Q: What is the target?

A: It is a cupin domain-containing protein from Halomonas, possibly just one domain of it. The binder is a nanobody.

Q: Here is the target sequence: MTRPQASSQEQINNDQVIVTRWDFPPGAETGWHRHAHDYVIVPIHDGVMLLETSDGHREVTLQAGVCYNRLEGTEHNVINNSETPFSFVEVELK
And the starting nanobody: QVQLVESGGGLVQAGGSLRLSCAASGIISSINNVGWYRQAPGKERELVAGILSLSGSTYYADSVKGRFTISRDNAKNTVYLQMNSLKPEDTAVYYCAASLYTDPEELYWGQGTQVTVSS

Folding the sequences together gives this model.
């Protein structure tokens, strides 16, 4: 089973931050990746993402406009395992 | 932190109904969402339904759409799962779980309540 790829658009990249908009059609995934920076997630839509990590998987609920942060070194795959598209903005802090 | 207590489980015949309750206490003003999960013997725990704290939007697993309804009573800090048209396949321990908006990737779990649907 092959999932569609989530799309990304880099909006800002300067000495301080990298800002990327991520769009997840139903079933889309980022693919496994490791974060090189601390980052903030800014959800655009309500949604449920499936987070795959080395320890297994879990559902993470996003609320539009309710931001949270994660640390550099986080490694996971982010999946939209629902029928509703969602998007978020990722702000990486250099 | 947040404490969650489930109630309302039990034994019911196929086609019947049950209503589960999840009462929240502690630092409830920071709740991002409350969800219901279930785990049948030998299977992984799966998301069944959930409700978002700000928008009130709801979400459901495909296997329960049209049969289960999640709702909340903010005055009582309680989330309900109305389960209709129950099937033997719905037999599981049902857990409520909440996340906080400061770290929605970490879940706080209740103790679970058994639902058994006989044929």
Where do they meet?

A: The site consists mostly of strands, including target residues Val48, Leu51, Arg58 to Thr61 and Tyr68 to Arg70, with Gln63 in a loop. Numbering is sequential along each chain, not an antibody scheme. All structures and binding outcomes here come from a model's predictions of each interface, not from measurement.

Q: Taking the best design so far as the parent sequence each time, what does Y59Q+E105I do to the nanobody?

A: This mutant is predicted to bind worse. In CDR2, Tyr59 touches target Val48 and hydrogen-bonds to Thr61. In CDR3, Glu105 lies against target Leu51 and Val60, hydrogen-bonds to Arg58 and Tyr68, and forms a salt bridge with Arg70. Isoleucine has no charge for that bridge, a plausible cost, but the mutant has no reliable pose to confirm it.

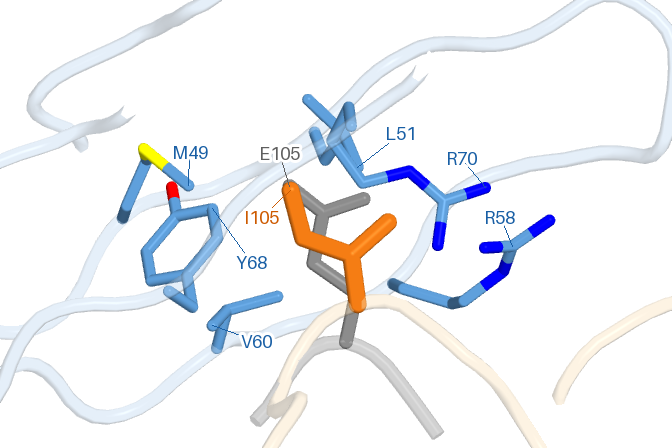
E105I near target Leu51, Tyr68 and Arg70, with the old side chain gray, the new one orange and target residues blue. Here and below, any dashes link polar atoms that lie close in one sampled model; the text follows the consensus of the predictions, so the two can differ.

Q: What about N33D+L54H+L107Y?

A: The combination is predicted to be deleterious. Asn33 in CDR1 hydrogen-bonds to target Thr61, Leu54 in CDR2 meets target Gln63, and Leu107 in CDR3 grazes target Glu59. The model cannot place the mutant with confidence, so no single change can be blamed.

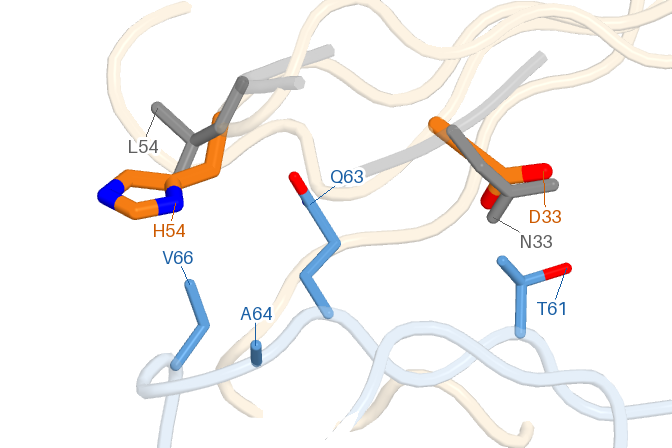
L54H and N33D with target Thr61, Gln63 and Val66.

Q: And S53L+S55M+S57A, all in CDR2?

A: Predicted binding is worse. Ser53 hydrogen-bonds to target Gln63, while Ser55 and Ser57 bond to target Asp46. The mutant's placement is uncertain, but losing those hydroxyls probably leaves the loop poorly matched to polar neighbours.

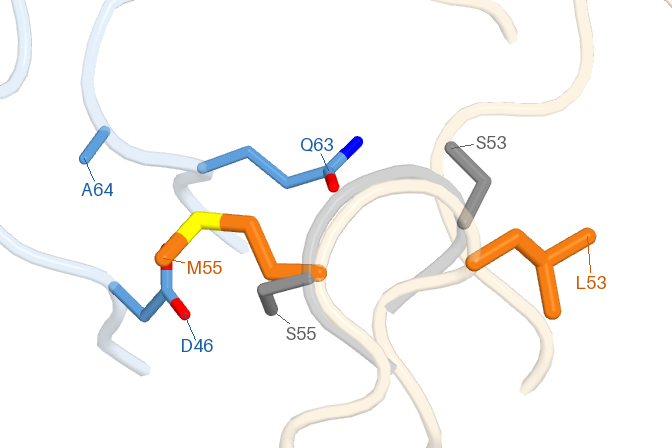
S55M and S53L, laid onto the parent's pose, near target Asp46 and Gln63.

Q: How does L54I+S55P+Y59K fare?

A: It is predicted to bind worse, with no dependable pose. Leu54 bonds to target Gln63 through its backbone, Ser55 to Asp46, and Tyr59 to Thr61. Proline removes a hydroxyl and constrains the loop, and lysine gives up the ring beside target Val48; either might contribute.

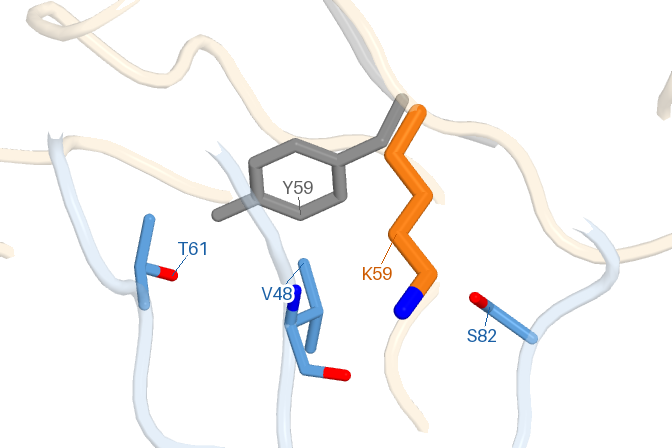
Y59K, laid onto the parent's pose, near target Val48 and Thr61.

Q: What happens with N33R+Y101F?

A: The pair is predicted to be deleterious. A long, charged arginine may not fit where Asn33 bonds to target Thr61. Phenylalanine keeps the ring that CDR3's Tyr101 rests on target Val66, but without a trustworthy pose the cause stays open.

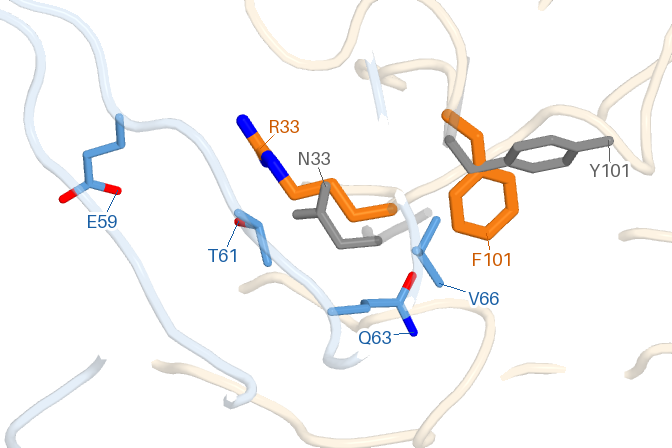
Y101F and N33R with target Glu59, Thr61, Gln63 and Val66.

Q: What of N32Q+V34M+S53L?

A: The model predicts worse binding and finds no convincing placement. In CDR1, Asn32 hydrogen-bonds to target Gln63 and the Thr61 backbone, while Val34 has no lasting contact. Glutamine's extra length could misalign those bonds, and Leu53 lacks the serine hydroxyl that engages target Gln63.

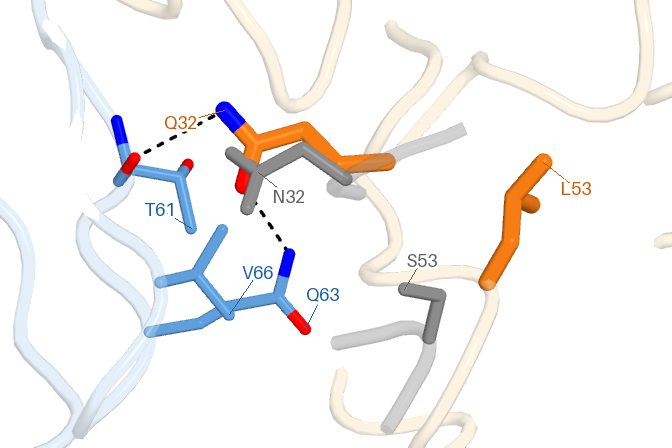
N32Q and S53L with target Thr61, Gln63 and Val66.

Q: And L54D+Y101L+E105G?

A: This mutant is predicted to bind worse. Leu54 sits against target Gln63 and Tyr101 against Val66, while Glu105 pairs with Arg70. Glycine removes that whole glutamate side chain, a likely cost, though the pose is too uncertain to tell.

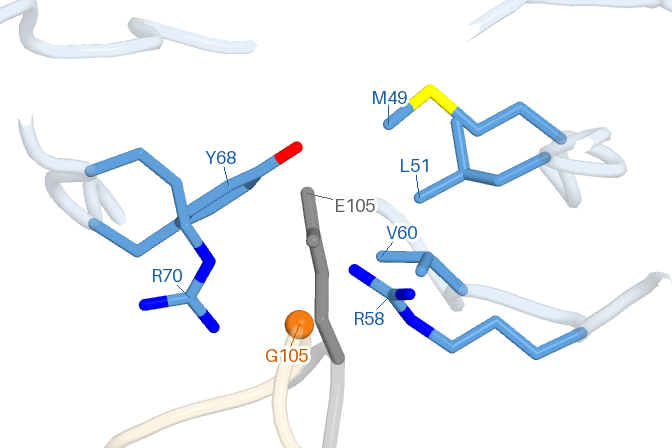
E105G among target Leu51, Val60, Tyr68 and Arg70.

Q: What does L52R+T102N do?

A: It is predicted to bind better and becomes the parent sequence. In CDR2, Arg52 keeps leucine's contacts with target Asp46, Thr61 and Gln63, and adds hydrogen bonds to the target backbone at Gly47 and Leu62. The binder's Ser55 also gains a backbone bond to target Gln63. In CDR3, Thr102 only brushes target Tyr68, and Asn102 just as lightly brushes Tyr68 and Asn69. Arginine's long stem and polar tip seem the likelier explanation, though the changes come together.

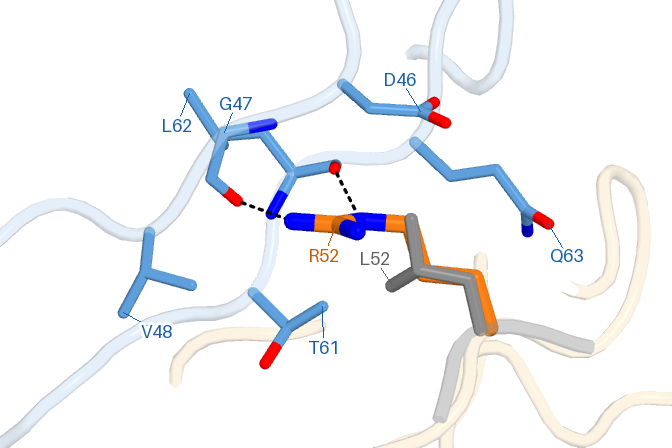
L52R with target Asp46, Gly47, Thr61, Leu62 and Gln63.

Q: What about L54H+L107Y on this parent sequence?

A: Binding is predicted to be worse. Leu54 has a backbone bond to target Gln63, and Leu107 has no consistent contact. The mutant has no reliable pose, and the old contacts do not explain why.

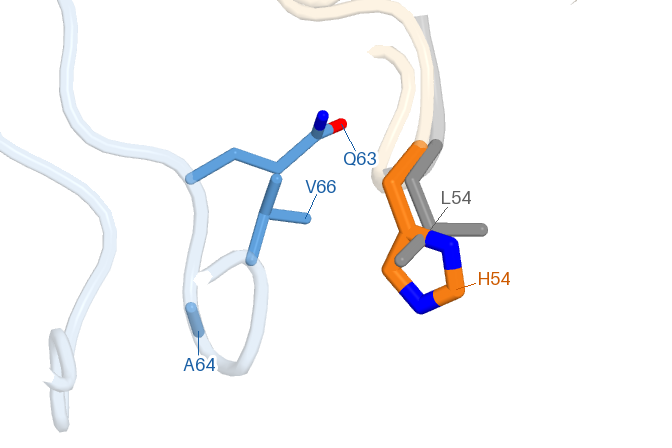
L54H, laid onto the parent's pose, near target Gln63 and Val66.

Q: And Y101Q+L107Y?

A: This pair is predicted to be beneficial, and both changes carry forward. Gln101 trades tyrosine's contact with target Val66 for a hydrogen bond to Gln63. Tyr107 reaches the target where leucine does not, lying against Arg58 and bonding to the Glu59 backbone, as suits a ring with a hydroxyl.

The pose shifts: binder Asn32 loses its bonds to target Gln63 but leans on Thr61, Asn33 moves against Glu59, and Arg52 reaches Val48. Since Tyr107 also appears in mutants predicted to bind worse, its value probably depends on the accompanying changes.

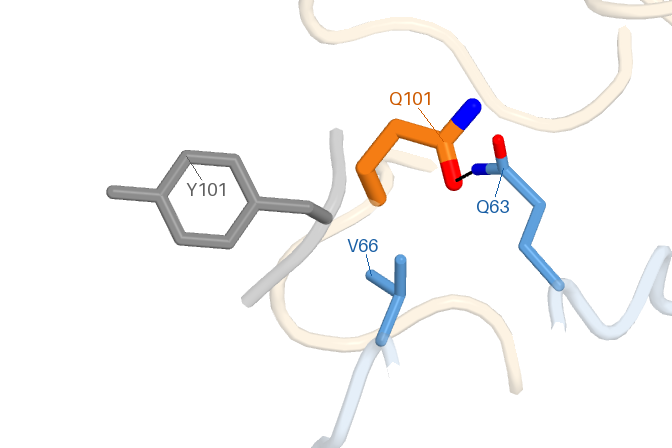
Y101Q with target Gln63 and Val66.

Q: How does N32L+N33T+P104Y fare?

A: It is predicted to bind far worse, with no credible placement. Both asparagines hydrogen-bond to target Thr61, and CDR3's Pro104 nestles against target Val60 and Tyr68. Leucine loses a polar group, threonine has less reach, and tyrosine may be too bulky for proline's spot.

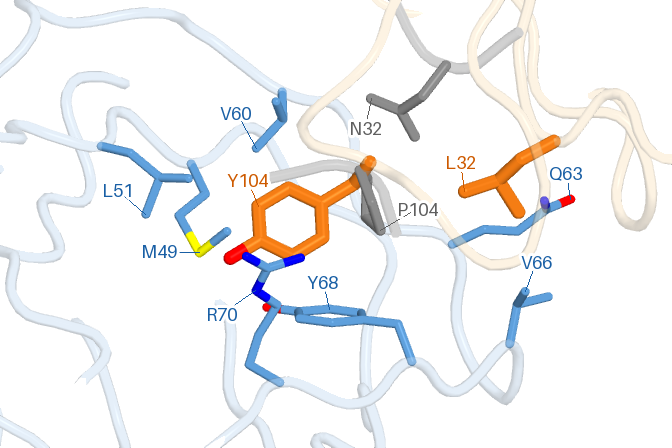
P104Y and N32L with target Val60, Gln63 and Tyr68.

Q: What happens with N33D+L54H+Y59H?

A: Predicted binding is better, making this the parent sequence. Asp33 keeps asparagine's bond to target Thr61 and adds a bond to its backbone, while leaving Glu59. His54 touches target Gln63 as leucine does. His59 turns tyrosine's simple contact with target Glu59 into a hydrogen bond.

The binder's framework joins in, with Tyr37 meeting target Arg58 and Glu59, and Arg45 bonding to His57, although binder Glu105 loses a bond to target His76. Better polar pairing may explain the gain. N33D and L54H also occur in a mutant predicted to bind worse, so context seems to matter.

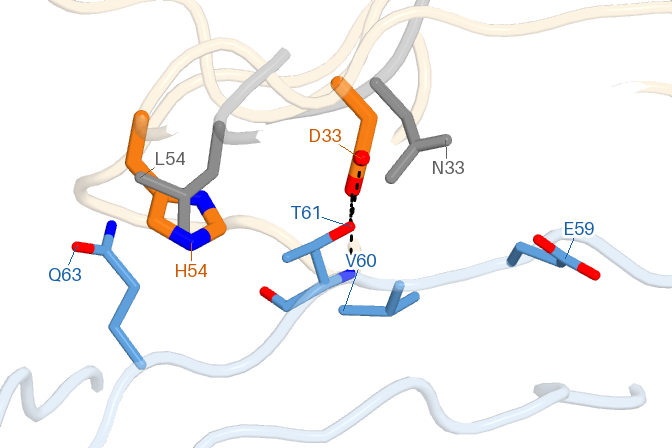
N33D and L54H with target Glu59, Thr61 and Gln63.

Q: What about D103F+Y107I?

A: The mutant is predicted to bind far worse. CDR3's Asp103 forms a salt bridge with target Arg70, and Tyr107 engages target Arg58 and Glu59. No dependable pose emerges, but neither nonpolar replacement could supply the original polar bonds.

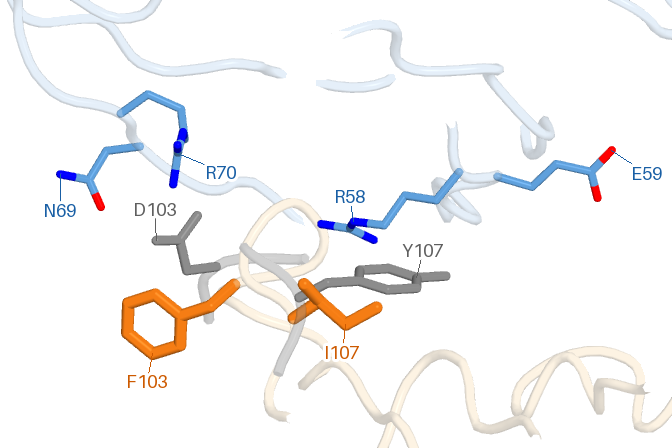
Y107I and D103F with target Arg58, Glu59 and Arg70.

Q: And D103S+P104K?

A: These changes are predicted to be strongly deleterious, and the placement is uncertain. Serine lacks the charge that Asp103 offers target Arg70. Lysine puts a flexible, positive chain where Pro104 meets target Val60 and Tyr68, which probably suits neither that patch nor the nearby arginine.

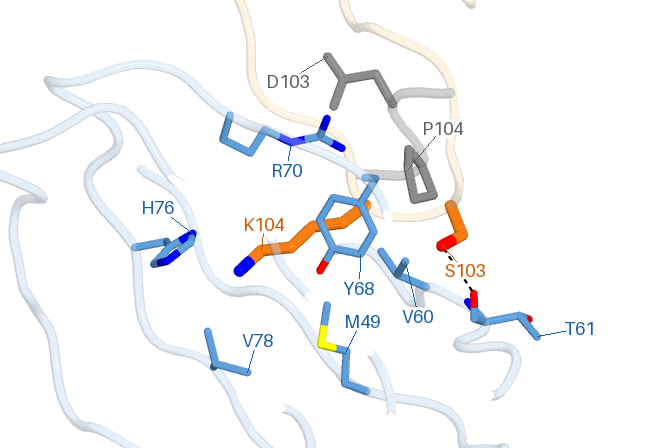
P104K and D103S with target Val60, Tyr68 and Arg70.

Q: What does I28T+E106Y do?

A: It is predicted to be about neutral, so the parent sequence stays. Neither residue at CDR1 position 28 makes steady contact. Glu106 in CDR3 forms a salt bridge with target Arg70, which tyrosine merely skims. That bridge seems dispensable, perhaps because binder Asp103 and Glu105 already pair with the same arginine.

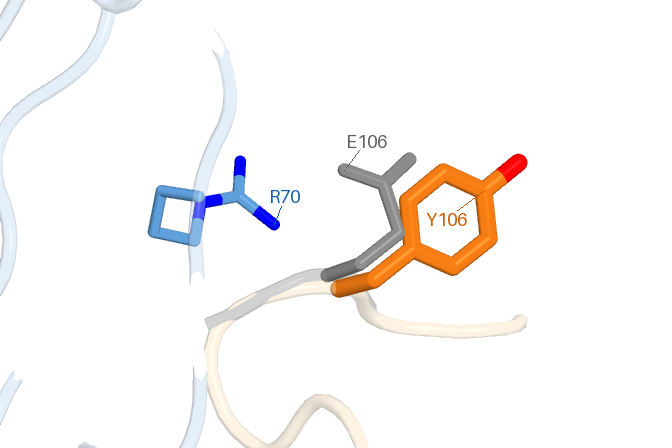
E106Y beside target Arg70.

Q: What about R52L+H54L?

A: Restoring both leucines is predicted to make binding far worse. In the parent sequence, Arg52 touches target Val48, hydrogen-bonds to Thr61 and forms a salt bridge with Glu59. Leu52 only rests against target Asp46, Thr61 and Gln63. Leu54 keeps histidine's contact with target Gln63 and adds a backbone bond.

The pose shifts, costing binder Tyr37 its contact with target Arg58, and binder Arg45 its bonds to target Asp55 and His57. Losing Arg52 is the likelier cause, though it is not isolated.

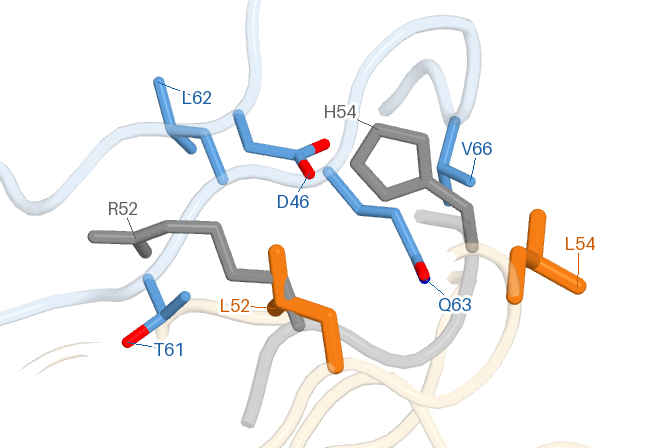
R52L and H54L, with the parent binder laid onto the new pose, near target Asp46, Thr61 and Gln63.

Q: And D103N+E105D?

A: The prediction is far worse binding, with no reliable pose. Asparagine removes the charge behind Asp103's bridge to target Arg70. Aspartate keeps Glu105's charge but may be too short to cross target Met49, Leu51 and Val60 and still bond to Tyr68 and Arg70.

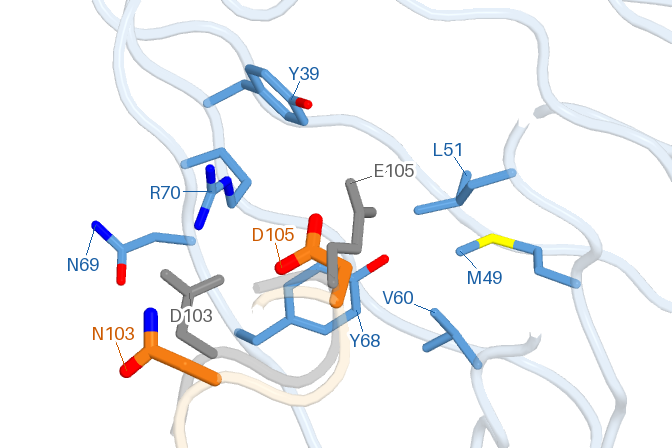
E105D and D103N with target Met49, Leu51, Tyr68 and Arg70.

Q: Which design is best overall?

A: It carries N33D+L52R+L54H+Y59H+Y101Q+T102N+L107Y. It is predicted to bind far better than the start, and its interface is modelled with confidence.

Its sequence is: QVQLVESGGGLVQAGGSLRLSCAASGIISSINDVGWYRQAPGKERELVAGIRSHSGSTHYADSVKGRFTISRDNAKNTVYLQMNSLKPEDTAVYYCAASLQNDPEEYYWGQGTQVTVSS

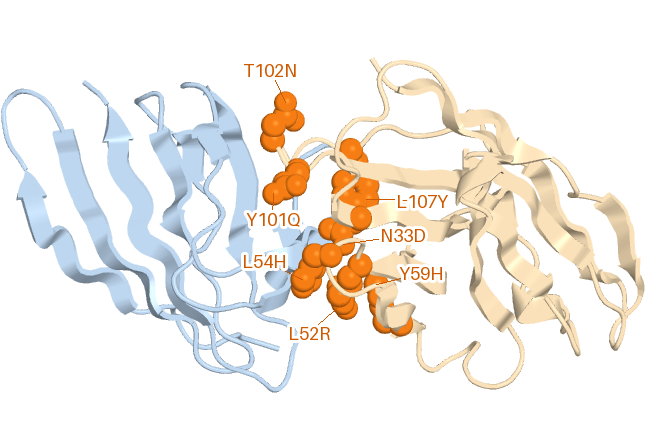
The final complex, with the target pale blue, the binder pale orange and side chains that differ from the start as orange spheres.

Q: What does this target want from a binder?

A: The predictions favor acids at binder positions 103 and 105 facing target Arg70, with a compact proline between them against target Val60 and Tyr68. Glutamate's length appears to suit 105, whereas the acid at 106 looks optional.

Along the target strand from Arg58 to Thr61, they favor polar partners: Asn32 and Asp33 for Thr61, Arg52 and His59 for Glu59, and Tyr107 and framework Tyr37 for Arg58 and the neighbouring backbone.

They disfavor mutants that neutralize binder position 103, shorten or neutralize 105, enlarge 104, or put nonpolar side chains at 32, 52 or 107. Because every mutant combines changes, these preferences are inferences, and a change's predicted value can depend on its companions.